Interviewer: A lysine near the end of the target chain stands out, with both acidic and aromatic binder side chains gathered around it. The target is a bacterial four-helix bundle protein, and the binder is a 70-residue minibinder.

The target sequence is: MKYKIEEETNCLVEEATDDLRERTTQFALRIIKLYGSLPKSTEAQVIGKQILRSGTSVGANYRENRRARSNSEFIAKLGICLQELDETSYWLELLVEAEIVPSKKLENLQDETNQLLAIFTTISKKAKGLKK

The starting design is: SYAAYDRILDRMADIIEAAFAELIARGGRSSRDYRRLYRRLRRRFRRRYGAPFLRPFFFFFFFFLSRFSQ

Predicted structure:
Amino acid sequence: MKYKIEEETNCLVEEATDDLRERTTQFALRIIKLYGSLPKSTEAQVIGKQILRSGTSVGANYRENRRARSNSEFIAKLGICLQELDETSYWLELLVEAEIVPSKKLENLQDETNQLLAIFTTISKKAKGLKK
Amino acid sequence: SYAAYDRILDRMADIIEAAFAELIARGGRSSRDYRRLYRRLRRRFRRRYGAPFLRPFFFFFFFFLSRFSQ
Repeated sequence: MKYKIEEETNCLVEEATDDLRERTTQFALRIIKLYGSLPKSTEAQVIGKQILRSGTSVGANYRENRRARSNSEFIAKLGICLQELDETSYWLELLVEAEIVPSKKLENLQDETNQLLAIFTTISKKAKGLKK
Repeated sequence: SYAAYDRILDRMADIIEAAFAELIARGGRSSRDYRRLYRRLRRRFRRRYGAPFLRPFFFFFFFFLSRFSQ
């Protein structure tokens, strides 16, 4: 009885974490598409390679976060996801401010970056408020 | 604005956390208890904030489910 109930609950949790896994994967694919569309100028390529690394690292670090064995480890690994999102947001801003990419072209990707930041920040705050 | 978005997410997370705490305090621990809570909260947040917030709701609900069910 108790084992079966716990297994059903674990399956639901696995499905929820897979959904966030999918969203960060789609984010990474949008970053890869952005990089492929950038001008070949030195400044665009240097900034673009930074975005490619930081933007695709969000999902990679999220997958490690899912394997956390303690609340402390979960918070630390989620913090890495937040750092990569902050960095990606900064590079996207630079592309716009340096007039390498029109603001309207990046508007949706910047919005998604900010939504992921907000979601992970809320989860991090709640995890920090929990005992152990 | 993102300030409003952040505020709504924080409030949703607070409401979900409080609902789990209340359910546990009443002795609710079955899969049926969690499914009923899910449906009630989903309906509440869809009505109050609209469909775009059901995605963050889903993530927050199952985060708390994971934590309270351990």

How do they meet?

Designer: That lysine is the target's Lys126, and the binder's first and third helices converge on the helix that carries it. The third also reaches the target's N-terminal helix. All structures and binding outcomes here are computed, not measured.

Interviewer: What does R29W do, in a binder loop?

Designer: Predicted binding is essentially unchanged. Arg29 has no stable contact with the target, and tryptophan only grazes the target's Ile5, so the large ring probably buries little surface. The starting design remains the current lead.

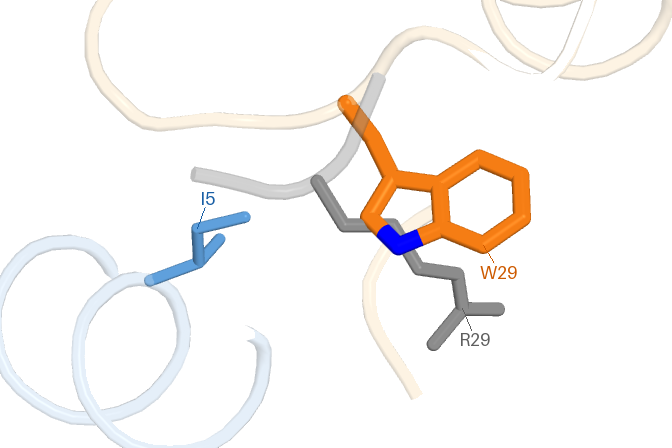
R29W is shown near target Ile5, with the old side chain in gray, the new one in orange and target residues in blue. The close-ups each come from a single predicted structure, whose polar contacts are dashed; the description keeps to bonds found in a majority of the models.

Interviewer: And R67L, in the third helix?

Designer: It reduces predicted binding. Arg67 hydrogen-bonds to the target's Asn71 and rests against its Leu130. Leucine cannot make that hydrogen bond, a plausible cause, though the variant cannot be placed reliably on the target.

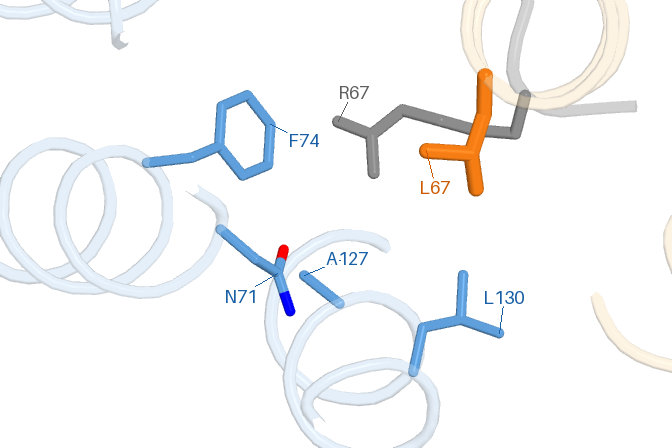
R67L is shown with target Asn71, Phe74, Ala127 and Leu130.

Interviewer: How does R55K fare, in the same helix?

Designer: Predicted binding stays about level. Arginine brushes the target's Arg23, while lysine brushes its Asp19. The positive charge is preserved, and neither side chain engages closely in this design.

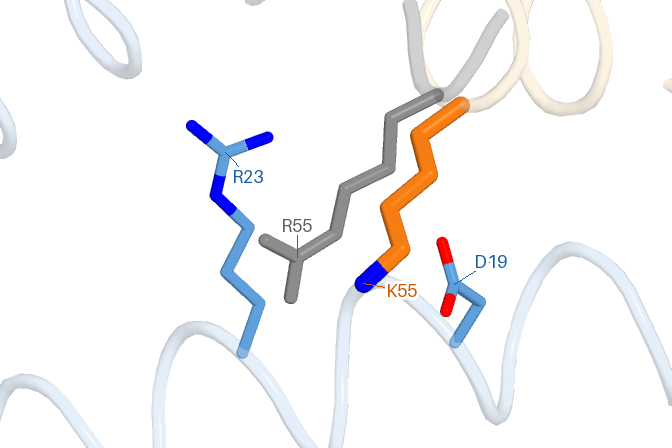
R55K appears beside target Asp19 and Arg23.

Interviewer: What about Y5L, in the first helix?

Designer: Predicted binding is reduced. Tyr5 lies against the target's Gln115 and Ala118. Its broad ring may cover that surface better than leucine can, but the variant's modelled position is too uncertain to tell.

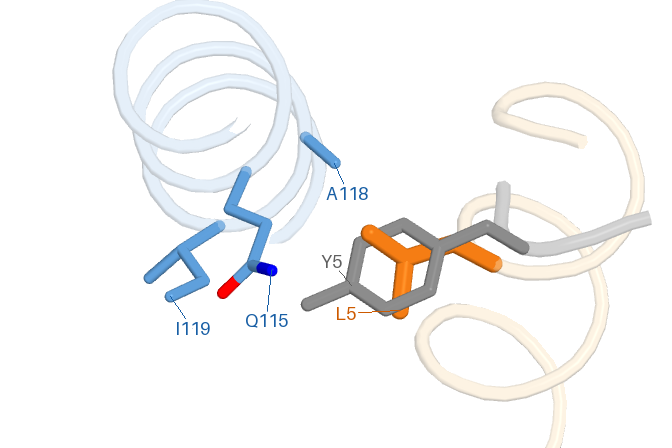
Y5L is drawn with target Gln115, Ala118 and Ile119.

Interviewer: What happens next door, with D6L?

Designer: Predicted binding is improved, and this variant becomes the current lead. Aspartate hardly reaches the target's Ala118, whereas leucine settles against both Ala118 and Thr121. Their methyl groups probably suit a hydrocarbon better than a charge that prefers water. The binder's Tyr2 also trades its hydrogen bond to target Asp111 for packing against Leu117 and Ala118, and binder Ser31 gains a hydrogen bond to target Glu8.

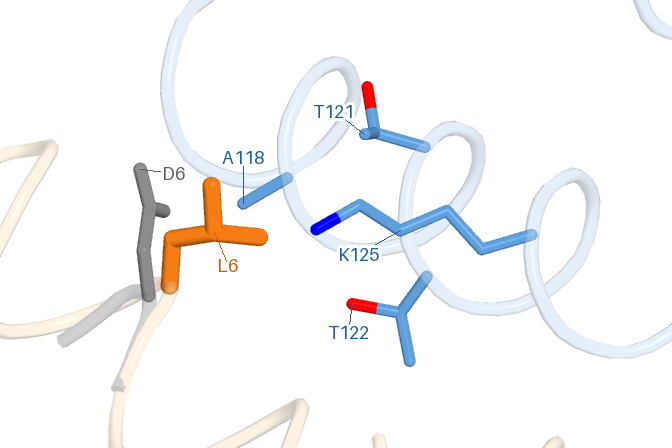
D6L is shown among target Ala118, Thr121, Thr122 and Lys125.

Interviewer: With Leu6 carried forward, what does A13Q do?

Designer: It sharply reduces predicted binding. Ala13, in the first helix, sits against the target's Lys126. No dependable arrangement emerges for the variant, but a space that fits a methyl group may be too tight for glutamine.

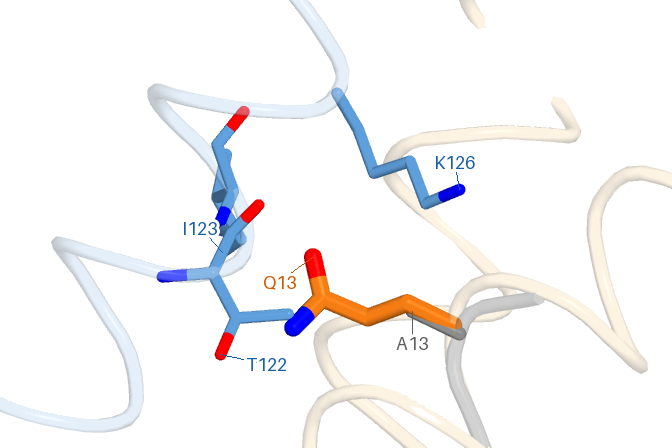
The A13Q variant is laid onto the earlier design's pose, with target Thr122, Ile123 and Lys126.

Interviewer: And S69R, near the binder's C-terminus?

Designer: There is no appreciable shift in predicted binding. Serine skims the target's Thr9 and arginine skims its Val13, so the added charge finds no evident partner.

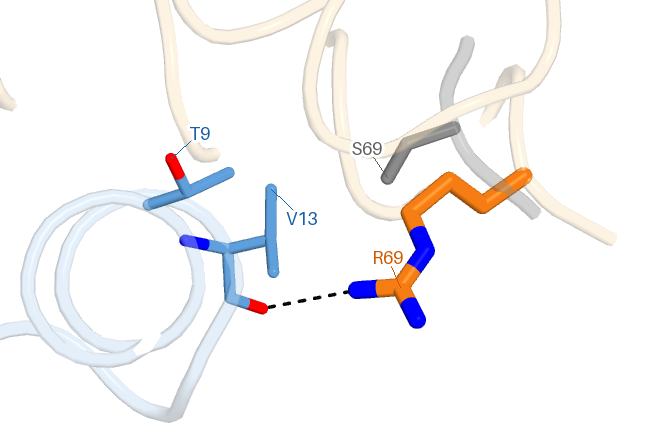
S69R appears with target Thr9 and Val13.

Interviewer: What comes of F63L, in the third helix?

Designer: Predicted binding is greatly reduced. Phe63 nestles among the target's Phe74, Ile123, Lys126, Ala127 and Leu130. Leucine is also hydrophobic, but smaller and not flat, so it probably underfills this pocket. Where that variant would sit is unresolved.

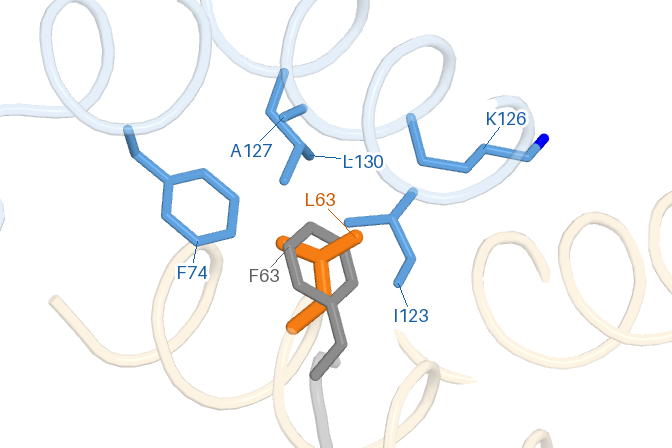
F63L is drawn amid target Phe74, Ile123, Lys126, Ala127 and Leu130.

Interviewer: Back at binder position 5, how does Y5R do?

Designer: This change reduces predicted binding. Arginine keeps the contacts with the target's Gln115 and Ala118 and adds a salt bridge to its Asp111, while binder Phe63 loses contact with target Lys126. With leucine also falling short, tyrosine's ring seems the better fit. An extra salt bridge is no guarantee of a gain.

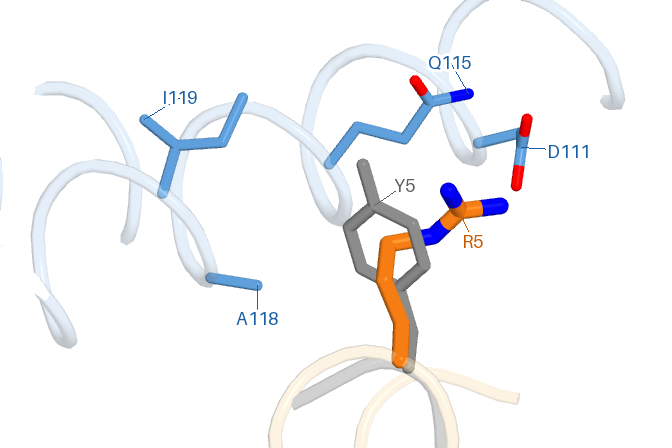
Y5R is shown with target Asp111, Gln115, Ala118 and Ile119.

Interviewer: What about S66P, in the third helix?

Designer: Predicted binding is reduced. Ser66 touches the target's Val13, while proline holds no lasting contact. The binder also loses Ser31's hydrogen bond to target Glu8 and Arg67's packing against target Leu130. Proline lacks the backbone hydrogen that helices use, so it may distort this stretch.

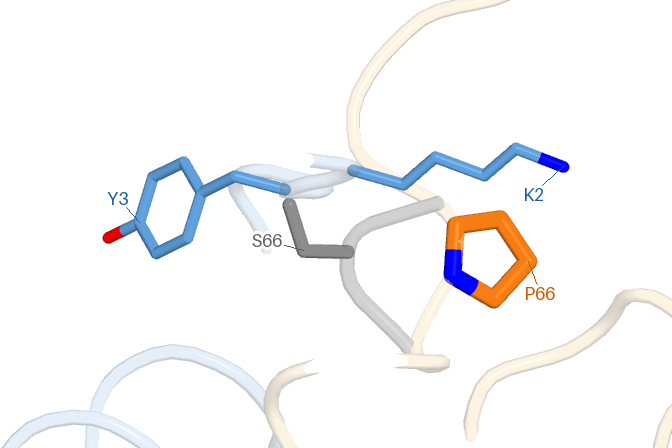
S66P is shown with the old binder laid onto the new pose, alongside target Lys2 and Tyr3.

Interviewer: And the round with F60E?

Designer: It leaves predicted binding much reduced. Phe60, on the third helix, covers the target's Ile119, Thr122 and Ile123. The variant yields no trustworthy placement, but burying a carboxylate on this largely nonpolar patch would likely be costly.

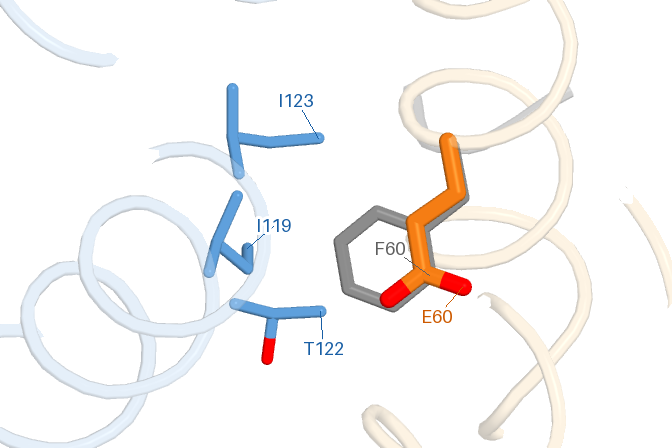
F60E appears against target Ile119, Thr122 and Ile123.

Interviewer: What does F58Y do nearby?

Designer: Predicted binding is about the same. In the current lead, Phe58 lies against the target's Glu15 and Ala16, while tyrosine meets Ala16 and Asp19. Binder Phe59 picks up contacts with target Tyr62 and Phe120, but binder Arg55 loses a salt bridge it now has with Asp19. These shifts may cancel out.

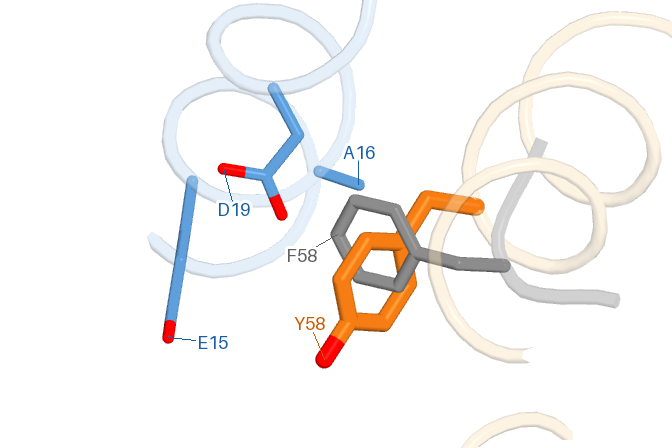
F58Y is drawn with target Glu15, Ala16 and Asp19.

Interviewer: And F58R, at the same position?

Designer: It improves predicted binding and joins Leu6 in the current lead. Arginine replaces the ring's packing with salt bridges to the target's Glu15 and Asp19. Those acids lie a helical turn apart, and a long, positive side chain appears to complement them better than either aromatic ring.

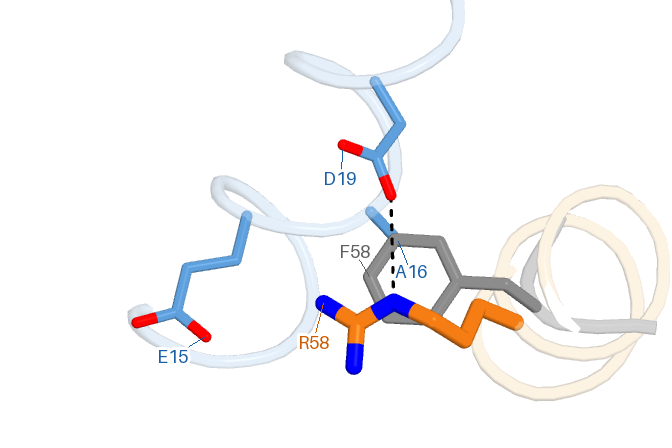
F58R is drawn with target Glu15, Ala16 and Asp19.

Interviewer: How does E17V fare, in the first helix?

Designer: Predicted binding is strongly reduced. Glu17 forms a salt bridge with the target's Lys126, whereas valine merely grazes its Leu130. Binder Asp10 gains a bridge to Lys126 but loses its hydrogen bond to target Thr122, and binder Phe63 parts from target Ala127 and Leu130. The glutamate may therefore help keep the neighbouring packing in place.

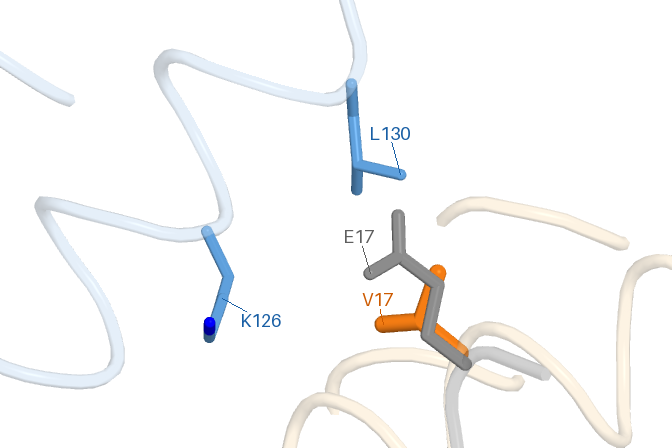
E17V is shown beside target Lys126 and Leu130.

Interviewer: What about F59Y, in the third helix?

Designer: Predicted binding is greatly improved, so the current lead takes on Tyr59. Phe59 contacts the target's Leu20, Ile119 and Ile123. Tyrosine keeps Leu20 and Ile119, leans on the target's Asp19, and hydrogen-bonds to both Asp19 and Arg23. It seems well matched to a boundary, with nonpolar surface for its ring and charged partners for its hydroxyl.

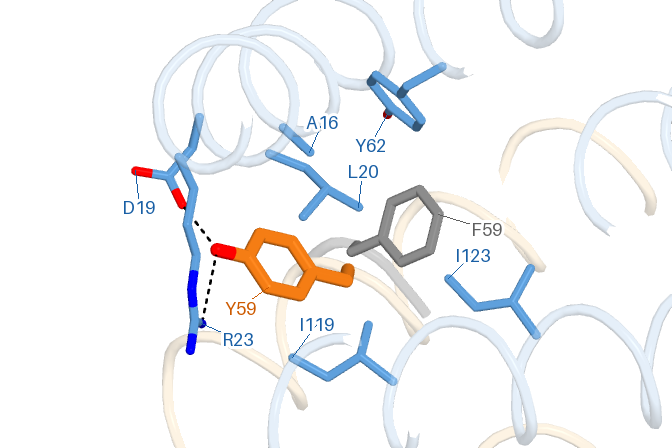
F59Y appears among target residues including Asp19, Leu20, Arg23, Ile119 and Ile123.

Interviewer: And from there, Y59I?

Designer: That reduces predicted binding, so tyrosine stays. Isoleucine still touches the target's Leu20 and Ile119 but makes neither hydrogen bond. Binder Arg55 also loses its packing against target Arg23, as does binder Phe62 against target Val13. Together with the phenylalanine result, this suggests that nonpolar contact meets only part of this position's needs.

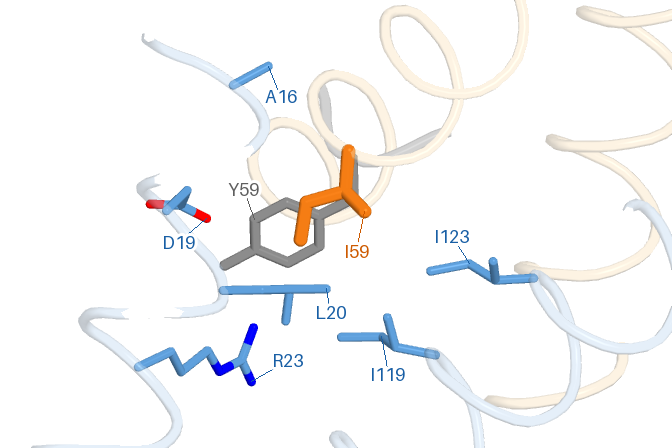
Y59I appears among target residues including Asp19, Leu20, Arg23 and Ile119.

Interviewer: What does R35M do, in the second helix?

Designer: It leaves predicted binding effectively unchanged and is not kept. Arg35 has no consistent partner on the target, while methionine lies against the target's Thr9 and Leu12. Binder Ser31 and Arg32 gain contact with target Ile5, and Ser31 with Glu6 too. However, Ser31's hydrogen bond to target Glu8 disappears, and binder Leu65 and Ser66 leave target Thr9 and Val13, respectively. The new packing may simply offset what is lost.

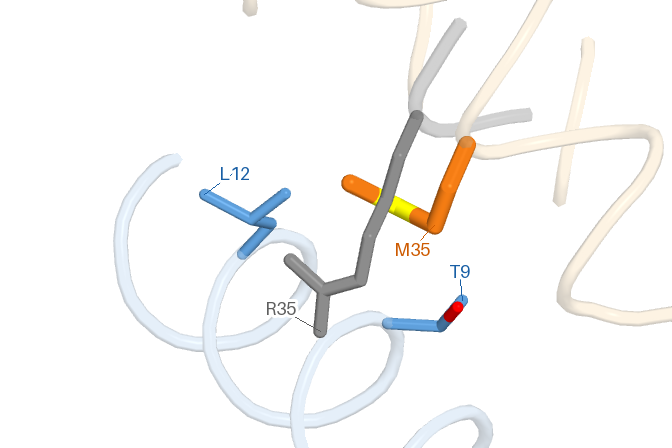
R35M is shown with target Thr9 and Leu12.

Interviewer: Which design ranks highest overall?

Designer: The one carrying D6L, F58R and F59Y. Its predicted binding is greatly improved over the start, and its interface is modelled with confidence.

Its sequence is: SYAAYLRILDRMADIIEAAFAELIARGGRSSRDYRRLYRRLRRRFRRRYGAPFLRPFRYFFFFFLSRFSQ

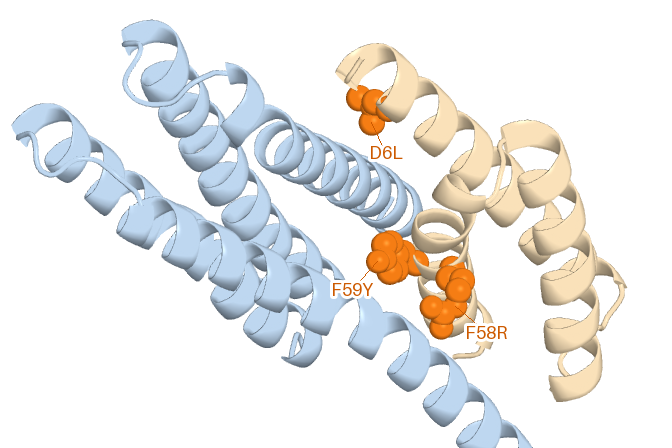
The whole complex shows the target in pale blue and the binder in pale orange, with the side chains changed by D6L, F58R and F59Y as orange spheres.

Interviewer: So what does this target want from a binder?

Designer: The predictions favor an aromatic core on the binder's third helix. Phe60 covers the target's Ile119 and Ile123, and Phe63 fills the pocket bounded by its Phe74 and Leu130. At binder position 59 they favor tyrosine, which combines packing with hydrogen bonds to target Asp19 and Arg23.

Around that core, they favor arginine at binder position 67, reaching target Asn71, and at 58, near target Glu15 and Asp19. The Arg58 salt bridges appear when it is introduced but are not among the final design's contacts, so its charge may matter more than a fixed pairing.

On the first helix, they favor tyrosine at 5 and leucine at 6 around the target's Ala118, then a small residue at 13 and glutamate at 17 beside its Lys126. The changes tried at binder positions 29, 35, 55 and 69 make little predicted difference. The predictions argue against a charge in place of Phe60, a smaller side chain for Phe63, extra bulk at Ala13, removing Glu17's acid, or proline at 66 in the third helix.